# Fitting a nanobody to a bacterial response regulator

A surface that mixes aromatic rings with charged side chains poses a chemical problem: a binder has to cover nonpolar atoms without stripping polar groups of water and leaving them unpaired. The target here, a bacterial response regulator, presents such a surface across its helices and loops.

Target sequence: MKPVILVIDDQKDERKLVRLLLRQYDCELVEASGAREGLEAARKRSPRLILIDHNMPGMSGYDAVFEMRQDALLRNTPVIMLTSRKFDPGFKEYMGMQGVSFLAKPVQAGTLVSTLTGLIGPLAKARPAGAPPAVPAAG

Starting nanobody (VHH) sequence: QVQLVESGGGLVQPGGSLRLSCAASRSIFGSLFNGWYRQAPGKERESVASHGGNFRPLYADSVKGRFTISRDNAKNTVYLQMNSLKPEDTAVYYCTTFDPRGDRTSWGQGTQVTVSS

Structure prediction before any mutation:
Amino acid sequence: MKPVILVIDDQKDERKLVRLLLRQYDCELVEASGAREGLEAARKRSPRLILIDHNMPGMSGYDAVFEMRQDALLRNTPVIMLTSRKFDPGFKEYMGMQGVSFLAKPVQAGTLVSTLTGLIGPLAKARPAGAPPAVPAAG
Amino acid sequence: QVQLVESGGGLVQPGGSLRLSCAASRSIFGSLFNGWYRQAPGKERESVASHGGNFRPLYADSVKGRFTISRDNAKNTVYLQMNSLKPEDTAVYYCTTFDPRGDRTSWGQGTQVTVSS
Repeated sequence: MKPVILVIDDQKDERKLVRLLLRQYDCELVEASGAREGLEAARKRSPRLILIDHNMPGMSGYDAVFEMRQDALLRNTPVIMLTSRKFDPGFKEYMGMQGVSFLAKPVQAGTLVSTLTGLIGPLAKARPAGAPPAVPAAG
Repeated sequence: QVQLVESGGGLVQPGGSLRLSCAASRSIFGSLFNGWYRQAPGKERESVASHGGNFRPLYADSVKGRFTISRDNAKNTVYLQMNSLKPEDTAVYYCTTFDPRGDRTSWGQGTQVTVSS
């Protein structure tokens, strides 16, 4: 069963970027356009990892993660917070110990994949029909 | 924007206890991040304790089991209970609050803790 990855971002171009960056991997990408929709999707799909934008209307990405950590289904789910903001290094370290990593926007493939690999292990590459068995990617 | 005032510092003998308070000019709870830092003369400022509400408290290894961060929402106050104090705990202690939805860390002016026989 291939891993489910959830991306939560109110901007469709940002979700499309994540989809393009992950298309070479054997994973199922679930998309949500806001924090509430994302929380509902997370509870239903039990994603192995959540990518979430911080700056969203209504409920911020931080507020969504705060709620996830109160939810028994989601309290241990790894999170990557996507943001162009700089946060205090002590706060980032604290959140890292809580299973929340930060990546700067714009999201770059190398950084995304290495961060994902560190949190959930390497993703298998997607195989074209009739291709030789895949060799695991270096993380 | 938010004003923080520390109190409760002073001179104490080794093995003693102090309770630091950090009073805020407005609510600093819910999903806000609260912390205590300390700086000894000639040393870099270091994190002592952190609390983000639904997240678990985090403590520096040097204070685990001796210090406890807590919050009183009704009084807009963060506390640091310091037990079994050692001379190495001598420092100026600062409280902080950070709103991850905004962008600013607020700092108090600090309170002196001196542990000496």

Residues are numbered sequentially along each chain, not by an antibody scheme, and CDR1, CDR2 and CDR3 are the nanobody's binding loops. All structures and binding changes described here are computational predictions, not experimental observations. Each mutant is built from the best design so far, called the baseline, and compared with it.

## Positions in CDR2 and CDR3

Mutant 1. The starting design has no reliably modelled binding mode, so its contacts are unknown. What happens when F98W enlarges an aromatic ring in CDR3?

Result: Predicted affinity is lower, and the binder keeps Phe98. The mutant cannot be placed reliably on the target either, so no contacts explain the loss.

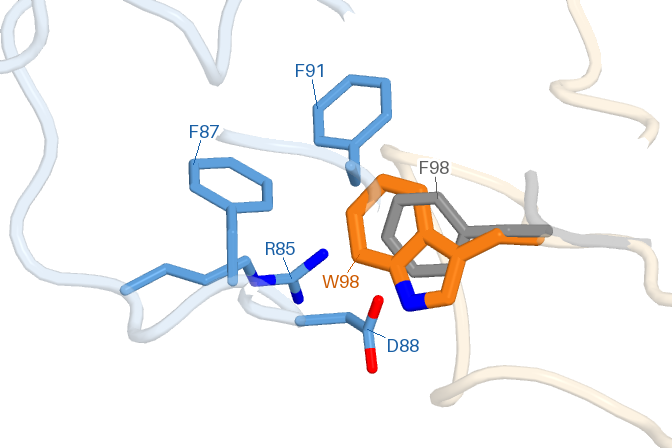
F98W is shown with target Arg85, Phe87, Asp88 and Phe91, with the old side chain gray, the new one orange and target residues blue. In every panel, a dashed line is a polar contact in that particular model; the text follows the consensus of the predictions, so the two can differ.

Mutant 2. L58V shortens a CDR2 side chain, and D103G removes a negative charge from CDR3. Neither original residue has known partners. Does the pair matter?

Result: Computed binding is about the same, and the binding mode remains uncertain. Neither replacement is kept.

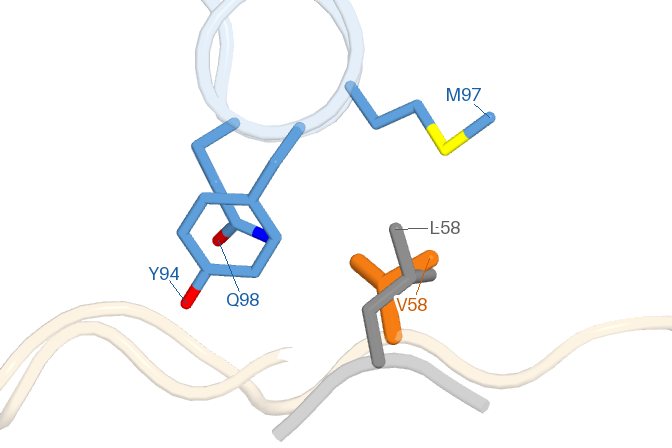
L58V is shown with target Tyr94, Met97 and Gln98.

Mutant 3. G52L puts a branched hydrocarbon in place of a CDR2 glycine whose contacts are likewise unknown. How does the design respond?

Result: There is a large predicted gain, and this mutant becomes the baseline. A defined complex emerges, with Leu52 lying against the target's helical residues Phe66 and Tyr94. Leucine suits these nonpolar rings, although simply replacing a flexible glycine may also help by steadying the loop.

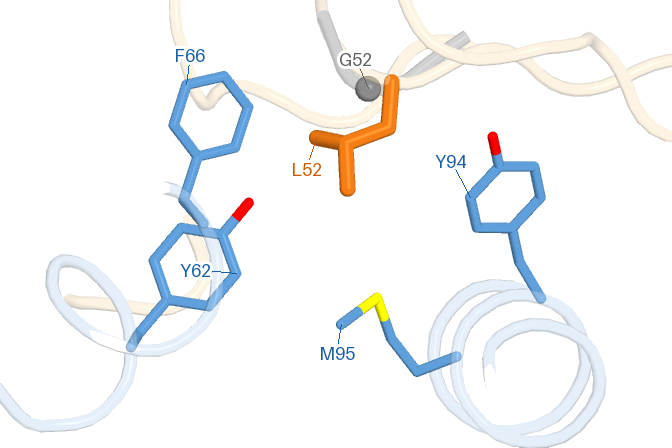
G52L is shown with target Tyr62, Phe66, Tyr94 and Met95.

Mutant 4. In this complex, the binder's Phe98 rests against target Phe87 and Phe91. What does adding a hydroxyl through F98Y do?

Result: The modelled interface improves, and F98Y joins G52L in the baseline. Tyr98 contacts target Asp88 and Phe91 and forms a hydrogen bond to the Asp88 backbone, while the binder's Tyr37 loses its own hydrogen bond to that residue. The likely benefit is a ring that keeps aromatic packing while reaching a polar partner in the target loop.

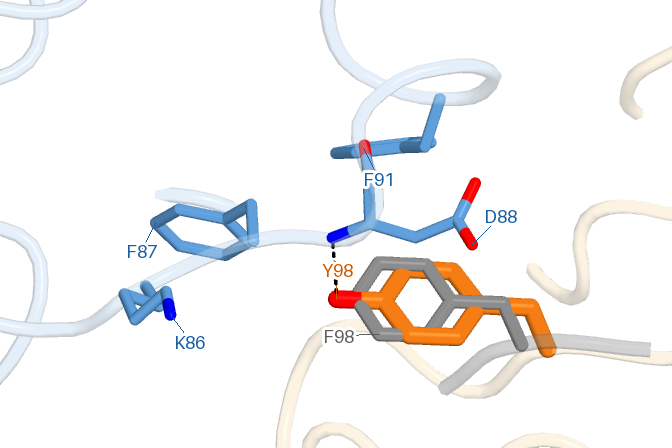
F98Y is shown with target Lys86, Phe87, Asp88 and Phe91.

Mutant 5. Leu58 in CDR2 touches target Glu93, Tyr94 and Met97. Pro100 in CDR3 sits against target Tyr62, Phe87 and Phe91, with its backbone hydrogen-bonded to Arg85. What follows from L58A with P100V?

Result: The pair is predicted to be tolerated but brings no clear gain, so the baseline stands. Ala58 still reaches target Tyr94 and Met97, and Val100 keeps proline's partners. Elsewhere, contacts shift: among other changes, the binder's Leu52 gains a backbone hydrogen bond to target Tyr94, while its Arg101 loses one to target Arg85. These shifts may offset each other.

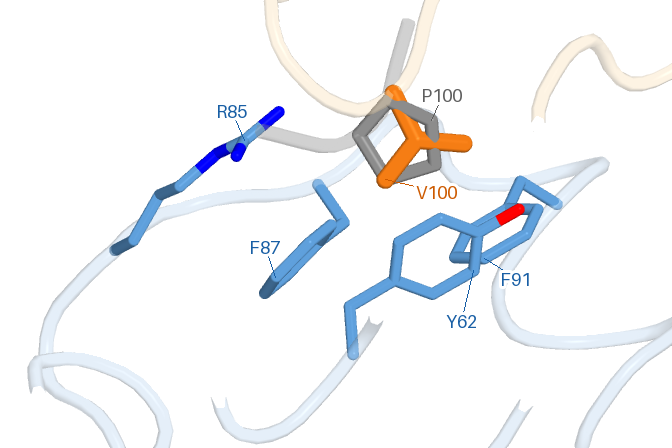
P100V is shown with target Tyr62, Arg85, Phe87 and Phe91.

Mutant 6. Thr105 in CDR3 only grazes target Asp88. What is the effect of removing its methyl group with T105S?

Result: Predicted affinity is essentially unchanged, and threonine stays. Ser105 makes no consistent contact with the target, which suggests a peripheral position.

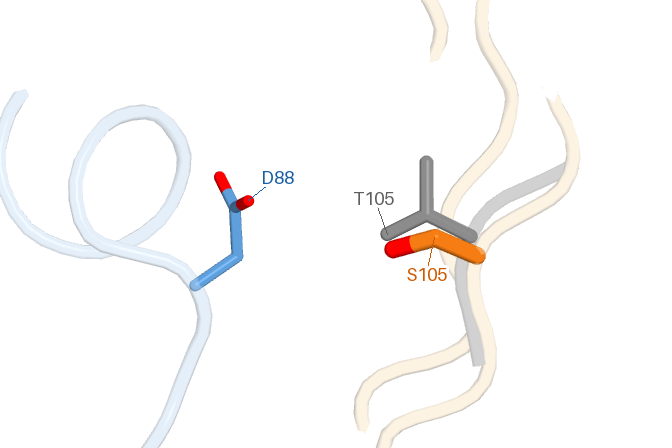
T105S is shown with target Asp88.

## Around the target's Tyr94 helix

Mutant 7. Phe33 in CDR1 covers target Gly90, Phe91 and Tyr94. How does F33M, which offers a flexible nonpolar chain, compare?

Result: Computed binding goes down, and the replacement is dropped. Met33 reaches target Phe91 and Tyr94 but not Gly90, and the binder's Phe55 shifts from target Gln70 toward Tyr94 and Gln98. A flat ring probably covers the helix surface left open by glycine better than methionine does.

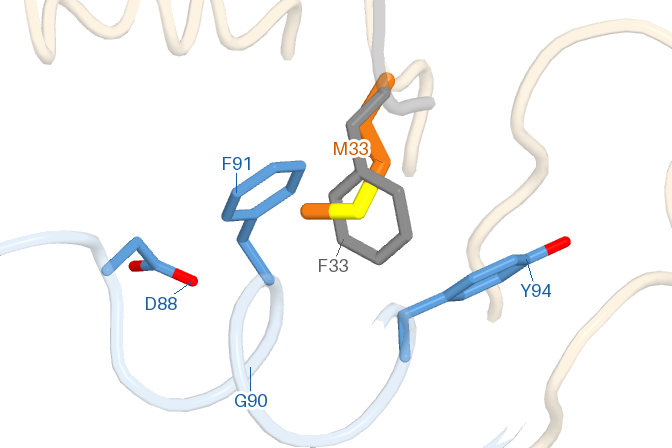
F33M is shown with target Asp88, Gly90, Phe91 and Tyr94.

Mutant 8. Pro57 in CDR2 makes only glancing contact with target Tyr94. What does P57V change?

Result: The predicted loss is large, and no dependable binding mode remains. So little direct contact cannot account for this; proline may instead hold CDR2 in a shape that positions its neighbours. Pro57 stays.

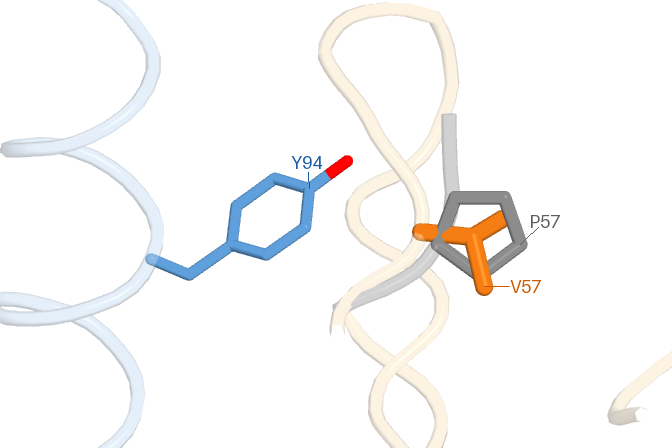
P57V is laid onto the earlier design's pose beside target Tyr94.

Mutant 9. F33Y adds a hydroxyl to the CDR1 ring that lies over target Gly90, Phe91 and Tyr94. How does tyrosine fare here?

Result: The replacement is predicted to be damaging, so Phe33 remains. Tyr33 keeps those partners and donates a hydrogen bond to the target's Gly90 backbone, while the binder's Leu52 gains a backbone bond to target Tyr94. The contacts do not explain the loss. Possibly, taking the hydroxyl out of water costs more than its new bond repays.

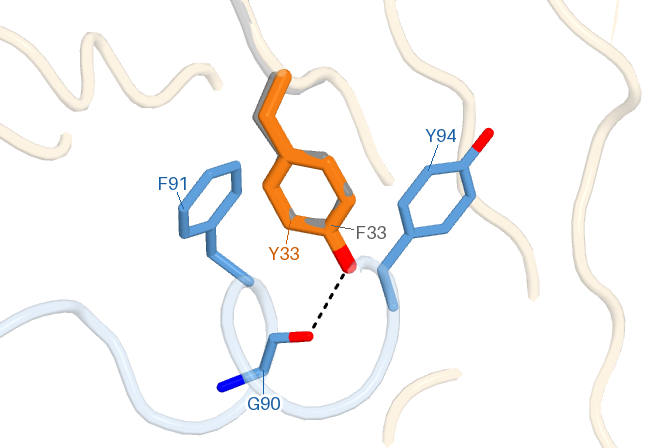
F33Y is shown with target Gly90, Phe91 and Tyr94.

Mutant 10. In CDR2, Leu52 meets target Phe66 and Tyr94, and Leu58 meets target Glu93, Tyr94 and Met97. What happens with L52S and L58Y together?

Result: Computed binding holds about level, and neither replacement is adopted. Ser52 forms a hydrogen bond to target Tyr62 and, through its backbone, another to Tyr94. Tyr58 lies against target Tyr94 and Met97. The binder's Asn54 also engages target Phe66 and Arg69, while its Phe55 leaves target Gln70. These new contacts may compensate for lost leucine packing, so position 52 need not be hydrophobic in every setting.

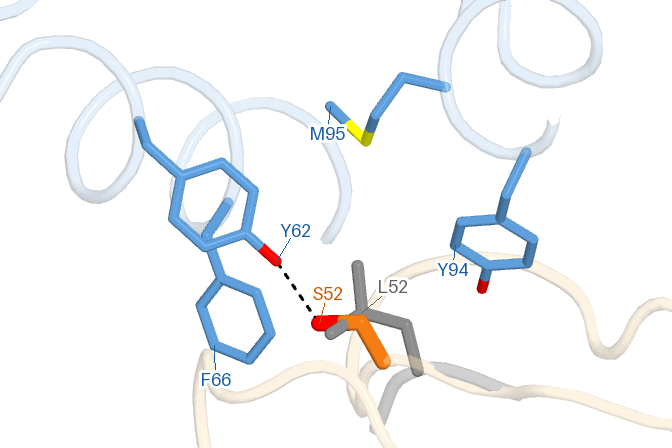
L52S is shown with target Tyr62, Phe66, Tyr94 and Met95.

## The target's Asp88 loop and Phe66 helix

Mutant 11. Ser31 in CDR1 touches target Tyr62 and Phe66, and its backbone hydrogen-bonds to Tyr62. Tyr98 in CDR3 touches target Asp88 and Phe91 and bonds to the Asp88 backbone. What do S31L and Y98H do?

Result: Predicted affinity is far lower, and the pair is discarded. The complex can no longer be modelled reliably. Leucine may crowd the target's rings, and histidine may fall short of tyrosine's partner, but their effects cannot be separated.

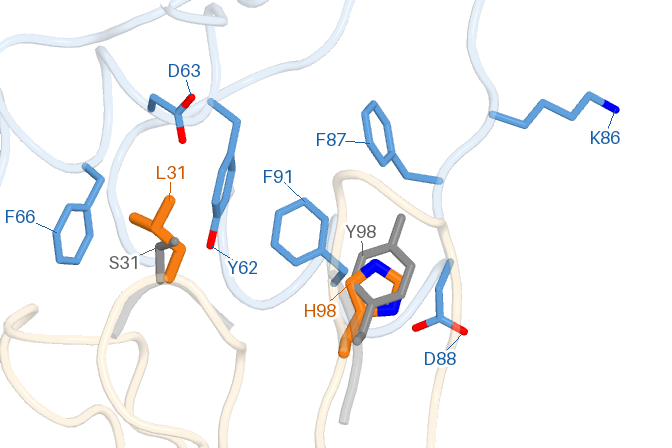
Y98H and S31L are shown with target Tyr62, Asp63, Phe66, Lys86, Phe87, Asp88 and Phe91.

Mutant 12. Y98N exchanges the binder's tyrosine, with its Phe91 contact and Asp88 backbone bond on the target, for a small amide. What is the outcome?

Result: Computed binding goes down sharply, leaving no trustworthy placement, and Tyr98 is retained. Asparagine can form hydrogen bonds, but it probably lacks both the reach and the packing surface of tyrosine.

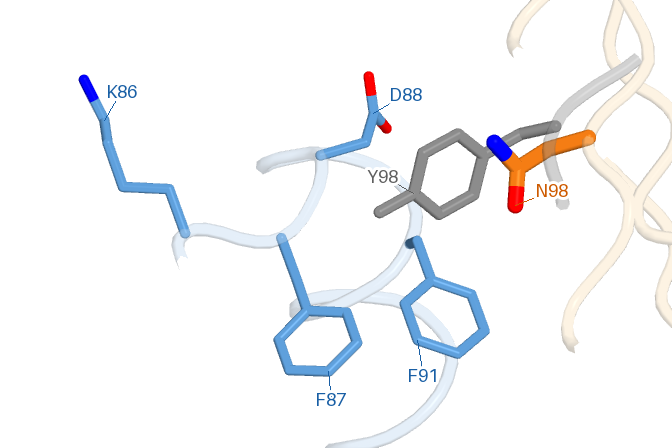
Y98N is laid onto the earlier design's pose beside target Lys86, Phe87, Asp88 and Phe91.

Mutant 13. Phe55 in CDR2 lies along target Phe66, Arg69 and Gln70. How does the interface respond to F55P?

Result: The modelled interface deteriorates greatly, and the baseline is unchanged. Pro55 only brushes target Arg69 and Tyr94, although the binder's Leu52 picks up target Tyr62. Proline probably projects too little to cover this patch and may also distort the loop.

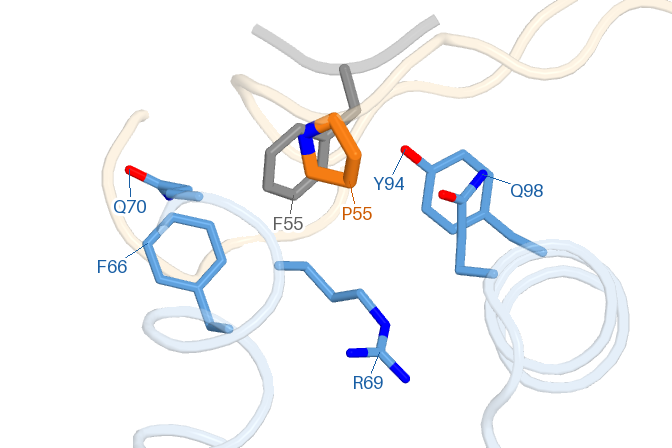
F55P is shown with target Phe66, Arg69, Gln70, Tyr94 and Gln98.

Mutant 14. Ser50 in CDR2 scarcely reaches target Tyr94, while Tyr98 in CDR3 engages target Asp88 and Phe91. What comes of enlarging one and shrinking the other with S50W and Y98V?

Result: The pair is predicted to be severely damaging and is not kept. No clear binding mode survives. Valine lacks tyrosine's ring and hydroxyl, and tryptophan may not fit in serine's space, so either or both could be responsible.

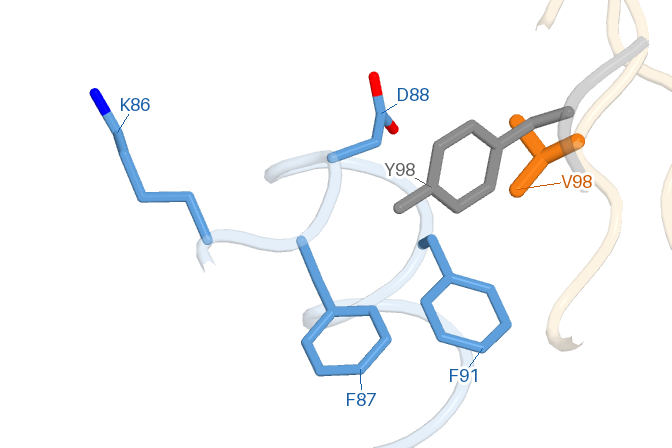
Y98V is laid onto the earlier design's pose beside target Lys86, Phe87, Asp88 and Phe91.

Mutant 15. The binder's Phe55 contacts target Phe66, Arg69 and Gln70, and the backbone of its neighbour Arg56 hydrogen-bonds to target Tyr94. What happens with F55L and R56P?

Result: Predicted affinity is higher, and both replacements enter the baseline. Leu55 settles against target Arg69, Tyr94 and Gln98, while Pro56 preserves the backbone bond. Leucine may fit better between the helices, and proline may stiffen a useful loop shape, but neither is tested alone.

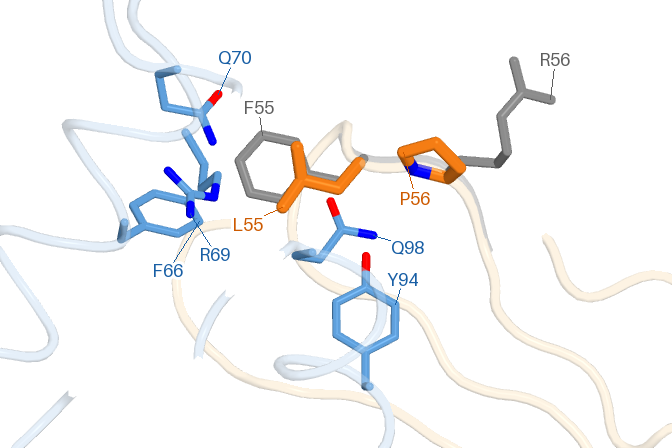
F55L and R56P are shown with target Phe66, Arg69, Gln70, Tyr94 and Gln98.

## Around the target's Tyr62 and Phe91

Mutant 16. In the updated baseline, Pro100 of CDR3 nestles against target Tyr62, Phe87 and Phe91. What does P100V do on its own?

Result: There is a predicted loss, so proline stays. Val100 keeps those partners and adds a backbone hydrogen bond to target Arg85, but the binder's Arg101 loses contact with target Tyr62. Proline may help to orient that neighbour. The neutral outcome in mutant 5 involves both L58A and an earlier baseline, so the cost seems to depend on context.

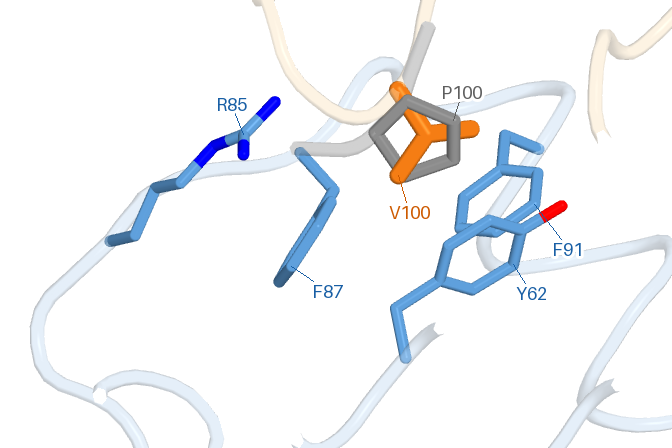
P100V is shown with target Tyr62, Arg85, Phe87 and Phe91.

Mutant 17. The binder's Leu52 now touches target Tyr62, Phe66 and Tyr94, and its Thr105 skims target Asp88. How does L52I with T105S compare?

Result: Both together are predicted to be tolerated, with no clear advantage, and the baseline stands. Ile52 trades target Tyr62 for Phe91, keeps Phe66 and Tyr94, and adds a backbone hydrogen bond to Tyr94. Ser105 again has no lasting partner. One aromatic contact appears to substitute for another.

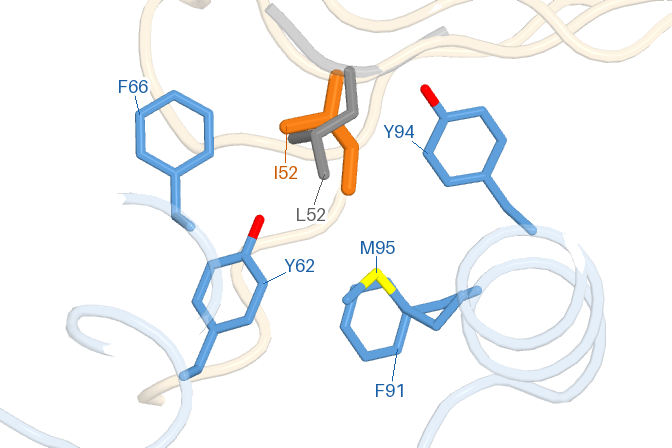
L52I is shown with target Tyr62, Phe66, Phe91, Tyr94 and Met95.

## The interface as a whole

The best design carries G52L, F55L, R56P and F98Y. Its predicted affinity is far higher than that of the start, and its interface is modelled with confidence.

Final sequence: QVQLVESGGGLVQPGGSLRLSCAASRSIFGSLFNGWYRQAPGKERESVASHLGNLPPLYADSVKGRFTISRDNAKNTVYLQMNSLKPEDTAVYYCTTYDPRGDRTSWGQGTQVTVSS

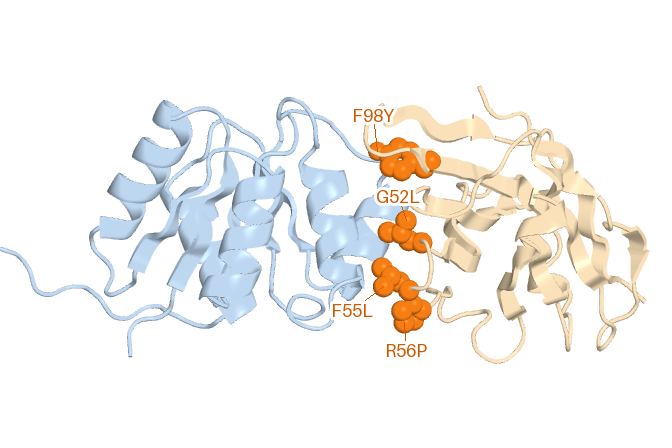
The whole final complex is shown with the target pale blue, the binder pale orange and the side chains that differ from the start as orange spheres.

The predictions favor a binder that covers the target's aromatic patch of Tyr62, Phe66, Phe87, Phe91 and Tyr94. On the binder, that means phenylalanine at 33, proline at 100 and tyrosine at 98, whose hydroxyl reaches the target's Asp88 backbone. Position 52 favors leucine over glycine, with isoleucine or serine tolerated in the pairs tried, and Leu55 with Pro56 suits the helical face. The binder's Ser31 adds a backbone hydrogen bond to target Tyr62, and its Arg101 forms a salt bridge with target Asp63. Binder positions 58 and 105 appear more permissive.

The predictions argue against methionine or tyrosine at 33, proline at 55, valine at 57, and tryptophan or small side chains at 98. They also caution against judging a replacement by its contacts alone: an added hydrogen bond can accompany a predicted loss, and a proline that hardly meets the target can be worth keeping.